Substitutions in a nanobody designed against 8-oxo-dGTP diphosphatase

The starting design was a 115-residue nanobody (VHH) that used CDR2, CDR3 and nearby framework residues to sit against a patch of helix and loops on an 8-oxo-dGTP diphosphatase from the Terrabacteria group. All structures and binding outcomes described here were computed, and none was measured.

Target sequence: MTEENYAPGQVDVVGAVILANGRVLAARRGASMSLAGYWEFPGGKIELDEDPQAALRREVLEELGCEIEVGPRIETTRHEYSFGTVMFTSFWATIDDGEPIASEHSELRWCTPNELSDLRWAPADLPTVERVRTLLETNST

Starting nanobody sequence: QVQLQESGGGLVQAGGSLRLSCAVSGIPSNEYTAYWYRQAPGKQRELVAIIRPNGRAFYADSAKGRFTISRDNTKNTVYLQMDNLKPEDTAVYYCNALRNQTKYWGQGTQVTVSS

Predicted starting complex, target first:
């Protein structure tokens, strides 16, 4: 994203697909958040002049209280909400130090690929959920 | 009633040090994770450091190597030692306590670093 291409009502968001022991971490949005009760990958907005990986480490530290190593980008998707457009960039990640603690989310859950379908995901996250499930299932025997 | 009171801010020359304090009342010391945040004029509030009840600490990239968060659970007080201060560290510093998914904020203390 460049400043010249910024559109009103568009926000660039990063999300971490945190992988441990064949499971990924899902987080349930808390009562004070928009889309309360929906599940998401942890993350948040990219700040001005901030690179996406740094934004992701910062957001995960704030939300989960742990340090992650940011891995490869999974994808960037576009979703239109009534309140604006979300450009969602997801990355694989692993925990480098600490253990996740919910600070703003109402629940954290380690999910197998099959269990991802059992959750009510935020609409912007759904394409990434499908891709992650496919990638993890393809790589297992 | 939960209260957080920051102190220890002030004016300091670049390269200097300050120690901030956050006195916490109304929450037992073993029941909250504490945070230091800062907000410079015209900028978003940003995380500086986290300390868990057992004393385990985590730092934002901007703070690593220069700042140390600590806590004294007998005084129910959280500290931020800031060394090698730079003008870009100028901000209002806030402490925050997280207990049972509820966040409690202090009023903030001003830190100003002159070049």
């Amino acid at each position: 994203m460049t400043e010249e291409n910024y559109a009103p009502g568009q926000v660039d968001v990063v999300g971490a697909v945190i992988l441990a022991n064949g499971r990924v971490l899902a987080a349930r949005r808390g009562a004070s958040m928009s889309l309360a009760g929906y599940w998401e990958f942890p993350g948040g907005k990219i700040e001005l002049d901030e690179d996406p990986q740094a934004a992701l480490r910062r957001e995960v530290l704030e939300e989960l209280g742990c340090e992650i190593e940011v891995g490869p980008r999974i994808e960037t998707t576009r979703h239109e909400y009534s309140f604006g457009t979300v450009m969602f960039t997801s990355f694989w990640a692993t925990i480098d130090d600490g253990e996740p603690i919910a600070s703003e989310h109402s629940e954290l859950r380690w999910c197998t690929p099959n269990e991802l379908s059992d959750l009510r995901w935020a609409p912007a996250d759904l394409p990434t959920v499908e891709r992650v499930r496919t990638l993890l299932e393809t790589n297992s025997t | 009633q939960v209260q957080l009171q920051e102190s220890g801010g002030g004016l300091v020359q670049a390269g200097g040090s300050l120690r901030l304090s956050c006195a916490v009342s109304g929450i037992p010391s073993n029941e909250y994770t504490a945070y230091w945040y800062r907000q410079a004029p015209g900028k978003q509030r940003e995380l500086v450091a986290i300390i868990r009840p057992n004393g385990r600490a985590f730092y934002a990239d901007s703070a690593k190597g220069r700042f140390t968060i600590s806590r004294d659970n007998t005084k129910n007080t959280v500290y931020l030692q800031m060394d090698n201060l730079k003008p870009e560290d100028t901000a209002v510093y806030y402490c925050n306590a997280l207990r049972n998914q509820t966040k409690y904020w202090g009023q903030g203390t001003q830190v100003t670093v002159s070049s």

Residues are numbered sequentially along each chain, not by an antibody scheme. At the target's helix, nanobody Leu47 rested on Leu61 and Glu62, nanobody Ile50 also touched Leu61, and nanobody Asp61 formed a salt bridge with Arg57. In CDR2, Arg52 hydrogen-bonded to the backbone of target Gly65 and Glu99 and lay against Ile101, while Phe58 covered target Leu61, Glu67, Asp97 and Gly98. Nanobody Arg56, Lys64 and Lys103 formed salt bridges with target Asp97, Glu67 and Glu104, respectively. In CDR3, Leu98 touched target Ser103, and Gln101 hydrogen-bonded to the backbone of target Ser106. Each mutant was made from, and compared with, the best design so far, termed the incumbent.

The R52A mutant ranked lower than the starting design. Alanine removed the guanidinium group that had linked the backbone of target Gly65 and Glu99, along with the long stem beside Ile101. The mutant could not be placed on the target with confidence, so the loss of these contacts is a likely explanation only.

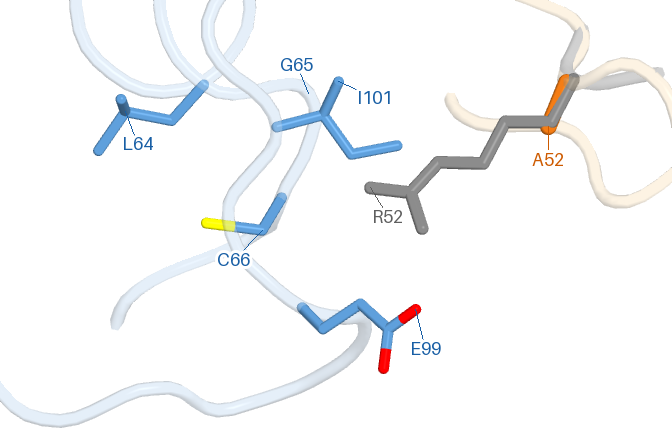
Close-up of R52A laid onto the earlier pose, with the old side chain in gray, the new one in orange, and target residues including Gly65, Glu99 and Ile101 in blue. These views use one predicted model apiece and draw its polar contacts as dashes; the description keeps to bonds found in a majority of the models.

With R52Y, predicted affinity also decreased, and no reliable pose emerged. Tyrosine offered bulk and a hydroxyl, but its rigid, neutral ring probably could not reproduce the way arginine reached the backbone of both target Gly65 and Glu99.

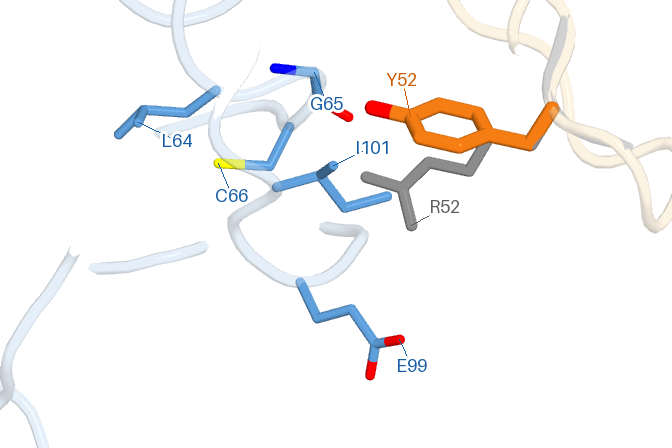
R52Y laid onto the earlier pose, with target Leu64, Gly65, Cys66, Glu99 and Ile101.

Y59L, in CDR2, ranked lower. Tyr59 had only grazed target Leu61 and Glu67, and the placement of the leucine mutant was uncertain, so the contacts did not explain the result.

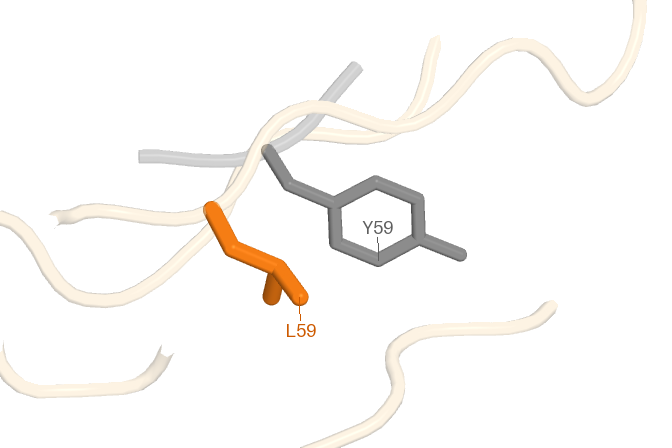
The Y59L substitution, with no target residue close enough to be drawn.

R52S decreased predicted affinity and left the binding mode unresolved. Serine can donate a hydrogen bond, but it was presumably too short to reach the target backbone at Gly65 and Glu99. Neither a small polar side chain nor a large one had stood in for arginine.

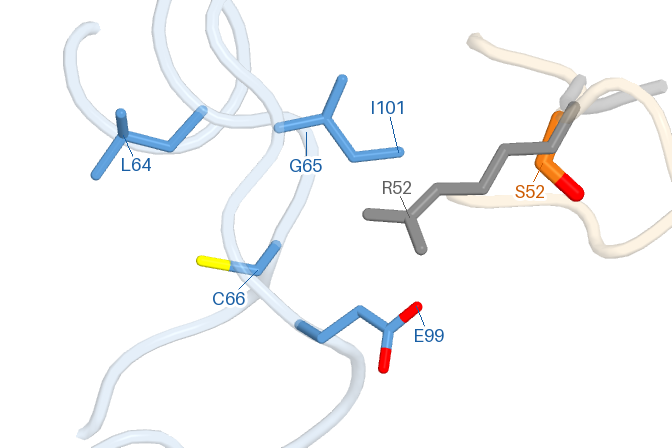
R52S on the earlier pose, shown with target residues including Gly65, Glu99 and Ile101.

The modelled interface deteriorated with I50R. In CDR2, Ile50 had made a nonpolar contact with target Leu61. The mutant had no dependable pose, but a long, charged side chain would plausibly be hard to bury against that leucine.

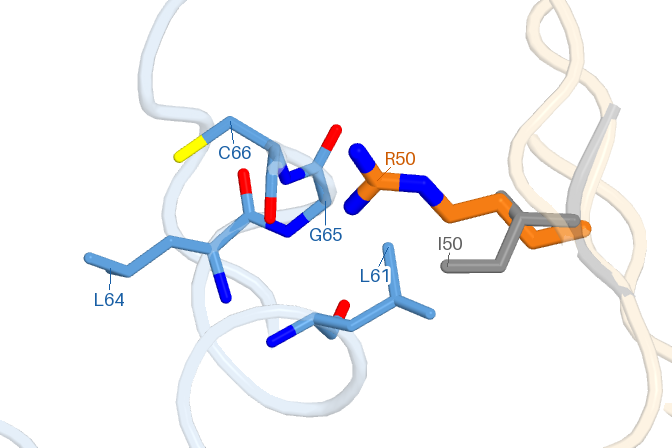
I50R on the earlier pose, beside target Leu61, Leu64, Gly65 and Cys66.

The double mutant R52Y+F58Y ranked lower and could not be positioned reliably. It gave up the hydrogen bonds of Arg52 and added a hydroxyl to the ring that had covered target Leu61, Glu67, Asp97 and Gly98. Since R52Y had ranked lower by itself, the result said little about Tyr58.

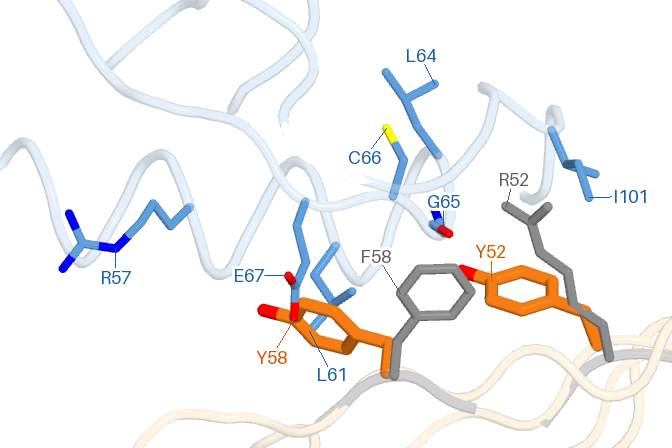
R52Y+F58Y on the earlier pose, with target residues including Leu61, Gly65, Glu67 and Ile101.

Predicted affinity decreased with Q101Y, in CDR3. Gln101 had hydrogen-bonded to the backbone of target Ser106, in a strand. A bulkier, less flexible tyrosine may have been unable to keep that bond, although the mutant's pose was too uncertain to tell.

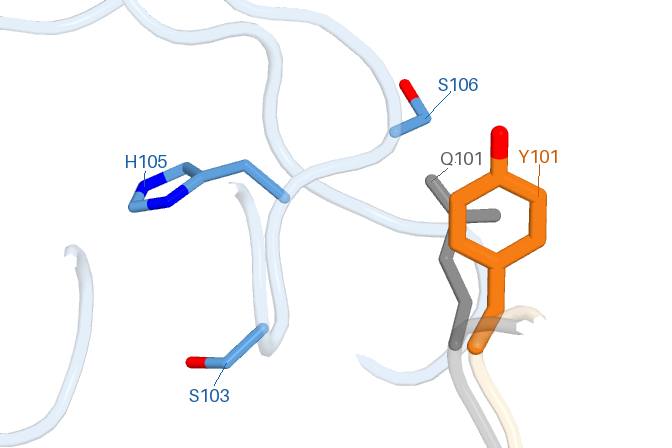
Q101Y on the earlier pose, near target Ser103, His105 and Ser106.

T33V, in CDR1, ranked higher and became the incumbent. Thr33 had made no steady contact with the target, whereas Val33 packed against target Ile101. Nanobody Ile50 also gained a contact with target Gly65. Valine has nearly the shape of threonine, with a methyl in place of the hydroxyl, so the gain probably came from presenting a nonpolar surface to the isoleucine without adding much bulk.

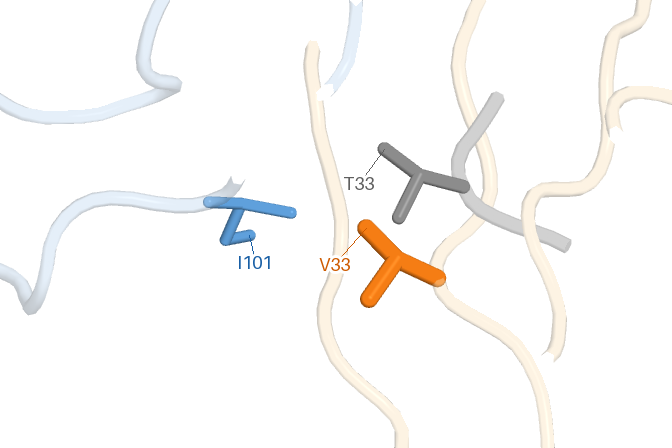
The T33V substitution beside target Ile101.

On the T33V background, Y59M caused a large decrease in predicted affinity, and no trustworthy pose was found. The marginal contacts of Tyr59 with target Leu61 and Glu67 did not account for a loss of this size.

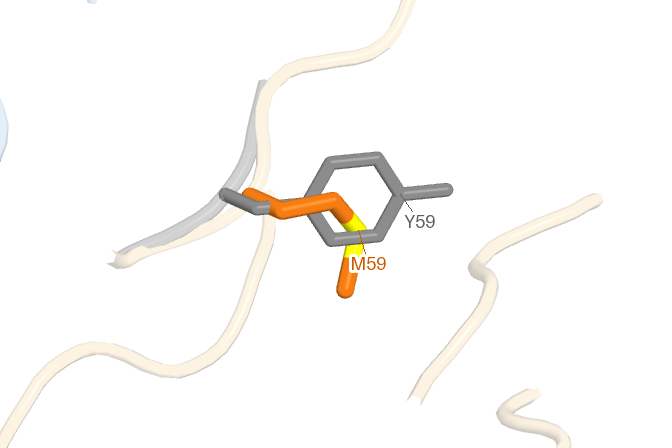
Y59M on the earlier pose, with no target residue near enough to be drawn.

Y59K ranked lower than the incumbent. Like tyrosine, lysine only brushed target Leu61 and Glu67, and the differences lay elsewhere. Nanobody Gln101 gained packing against target Ser106, but Ile50 lost its contact with target Gly65, and Lys64 lost its salt bridge with target Glu67. This suggested that position 59 acted indirectly, through the seating of its neighbours.

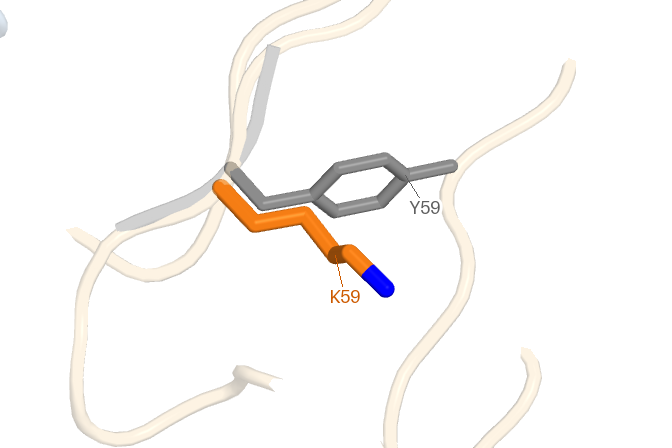
The Y59K substitution, with no target residue within drawing range.

With I50L+F58S, the modelled interface improved, and both substitutions were carried forward alongside T33V. Leu50 kept the contact with target Gly65 but not that with Leu61. Ser58 still touched target Glu67, while giving up the phenyl ring's contacts with Asp97 and Gly98. Meanwhile, nanobody Tyr59 gained a backbone hydrogen bond to target Glu67, and nanobody Asp61 recovered the salt bridge with target Arg57 seen in the starting design. A smaller residue at 58 may have let this stretch of backbone settle closer to the target, but neither substitution was tested alone.

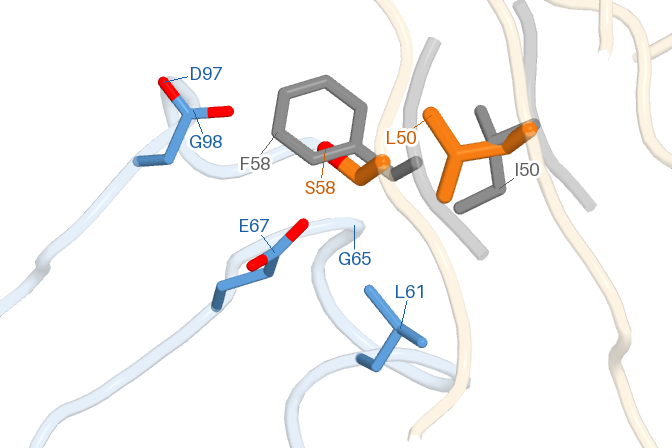
I50L+F58S with target Leu61, Gly65, Glu67, Asp97 and Gly98.

R52W+L98F ranked far lower than the new incumbent and yielded no credible pose. Arg52 had bonded to the backbone of target Gly65 and Glu99 and touched Gly98, while Leu98 in CDR3 had rested on target Ser103. The loss agreed with the earlier replacements of Arg52, although either aromatic ring could also have crowded the interface.

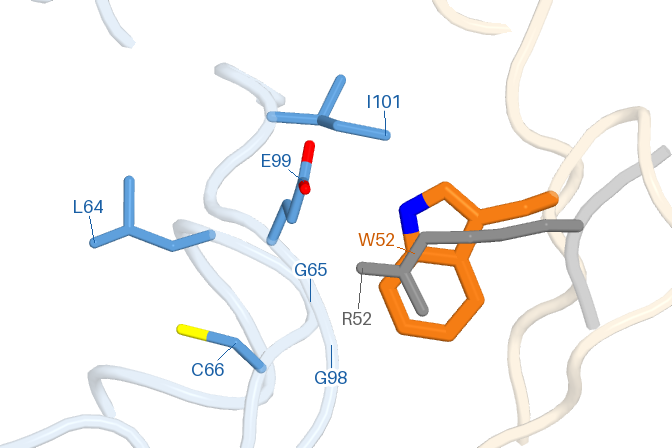
The R52W substitution, with target residues including Gly65, Gly98, Glu99 and Ile101.

S58G+Y59H left predicted affinity about the same, and the incumbent was retained. Gly58 made only glancing contact with target Leu61 and Glu67, whereas serine had packed against the latter. His59 preserved the backbone hydrogen bond to Glu67. Nanobody Leu50 gained contact with target Leu61, and Gln101 bonded to the backbone of target His105, but Lys64 lost its salt bridge with target Glu67. These gains and losses may have roughly cancelled.

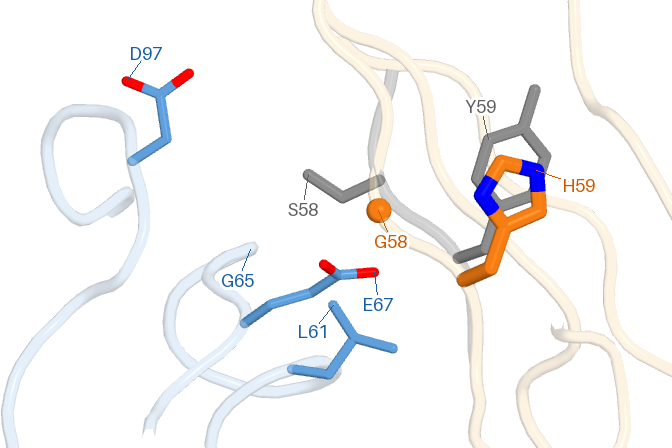
S58G+Y59H with target Leu61, Gly65, Glu67 and Asp97.

Y59M, now made in the presence of Leu50 and Ser58, ranked about level with the incumbent and was not kept. Met59 maintained the backbone hydrogen bond to target Glu67, and nanobody Arg52 gained packing against target Glu99. The same substitution had been very costly before I50L+F58S. One interpretation is that once position 59 engaged the target through its main chain, the identity of its side chain mattered less.

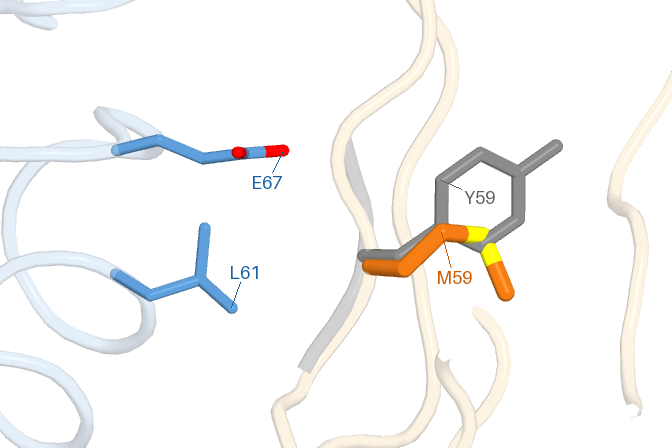
Y59M beside target Leu61 and Glu67.

The modelled interface deteriorated sharply with S58D+K103S, and the nanobody's placement became uncertain. Asp58 put a negative charge where serine had touched target Glu67. In CDR3, K103S removed the lysine that had lain against target Ser103 and paired with Glu104. Both changes made the nanobody more negative opposite an acidic surface, a plausible cause of the loss, though their shares could not be separated.

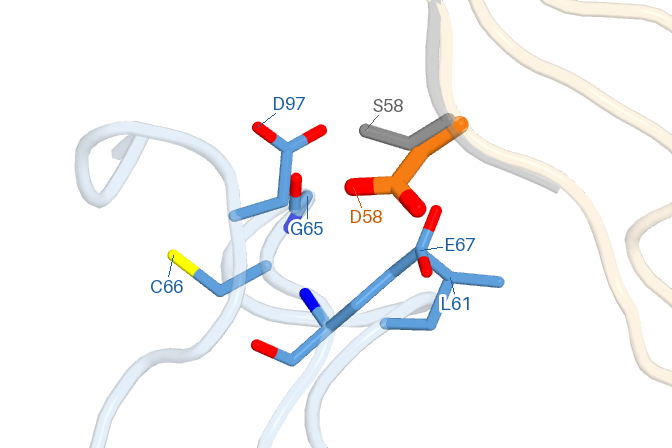
S58D on the earlier pose, with target Leu61, Gly65, Cys66, Glu67 and Asp97.

L50P increased predicted affinity, and this mutant became the incumbent. Leu50 had touched target Gly65, while Pro50 packed against both Gly65 and Leu61. In addition, nanobody Ser58 gained a hydrogen bond to the backbone of target Gly65, and Gln101 gained one to the backbone of target His105. The compact, nonpolar ring may have fitted the end of the target helix more closely and allowed neighbouring polar groups to approach. Proline's restriction of the backbone could also have contributed.

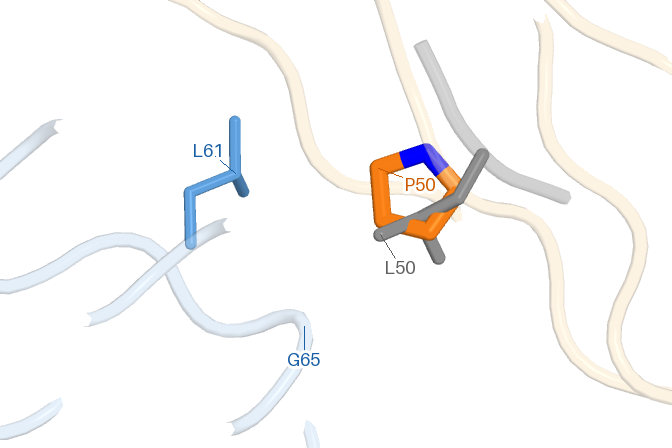
L50P with target Leu61 and Gly65.

R56P, also in CDR2, ranked far lower, with no well-defined pose. Arg56 had both packed against target Asp97 and formed a salt bridge with it. Proline has neither the reach nor the charge for that role, and it may also have distorted the loop.

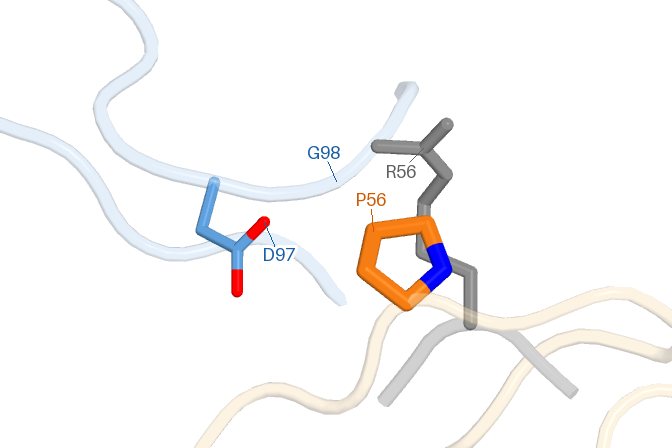
R56P near target Asp97 and Gly98.

Predicted affinity decreased greatly with V33A+S58D, and the complex could not be modelled with confidence. Alanine shortened the side chain that had met target Ile101. Aspartate replaced a serine that had hydrogen-bonded to the backbone of target Gly65 and touched Glu67. Both mutants containing Asp58 ranked far lower, consistent with repulsion from that glutamate, but each carried another substitution that could have been responsible.

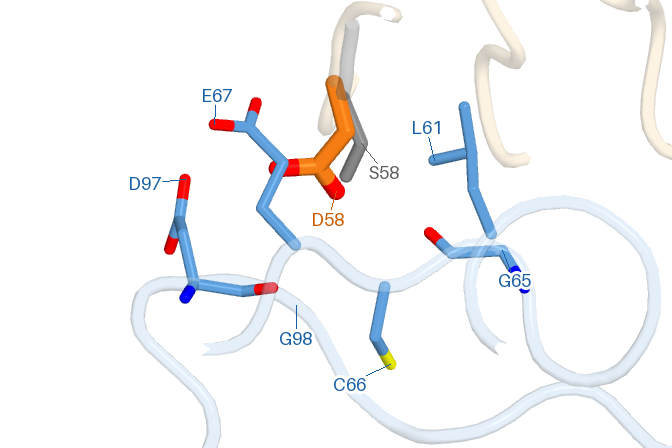
S58D on the earlier pose, with target residues including Gly65, Glu67 and Asp97.

The best design overall was T33V+I50P+F58S, in which position 50 had reached proline by way of leucine. It ranked far higher than the starting design, and its interface was predicted with confidence.

Final nanobody sequence: QVQLQESGGGLVQAGGSLRLSCAVSGIPSNEYVAYWYRQAPGKQRELVAPIRPNGRASYADSAKGRFTISRDNTKNTVYLQMDNLKPEDTAVYYCNALRNQTKYWGQGTQVTVSS

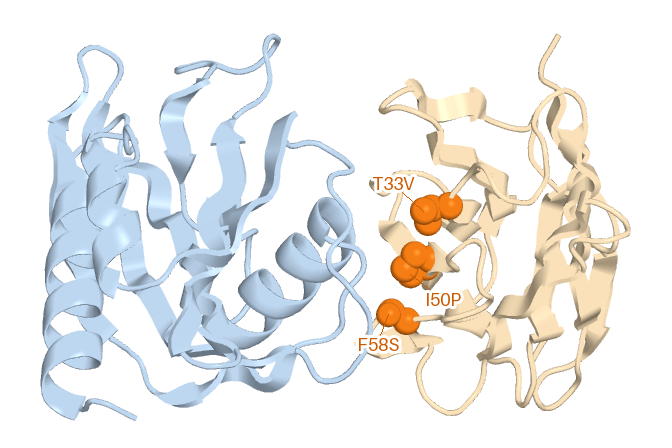
The whole final complex, with the target in pale blue, the nanobody in pale orange, and the side chains changed by T33V+I50P+F58S as orange spheres.

Taken together, the predictions favored a binder that hydrogen-bonds to the exposed backbone of this target's loops and complements their acidic side chains. Nanobody Arg52, linking target Gly65 and Glu99, was preferred to every replacement tried. Positive side chains at nanobody positions 56, 64 and 103 paired with target Asp97, Glu67 and Glu104, and an aspartate at 61 paired with target Arg57. Glutamine was preferred to tyrosine at 101, where it reached the backbone of target His105 in the final design.

For packing, the predictions favored compact nonpolar residues: valine at nanobody position 33 against target Ile101, and proline at 50 against target Leu61 and Gly65, alongside the unchanged Leu47 and Leu98. A small, neutral residue at 58 suited the later designs, in which position 59 bonded to target Glu67 through its backbone. Changes at 59 were tolerated only once that bond was present. The predictions disfavored replacing Arg52, placing arginine at 50 or proline at 56, and combining aspartate at 58 with the loss of either Val33 or Lys103.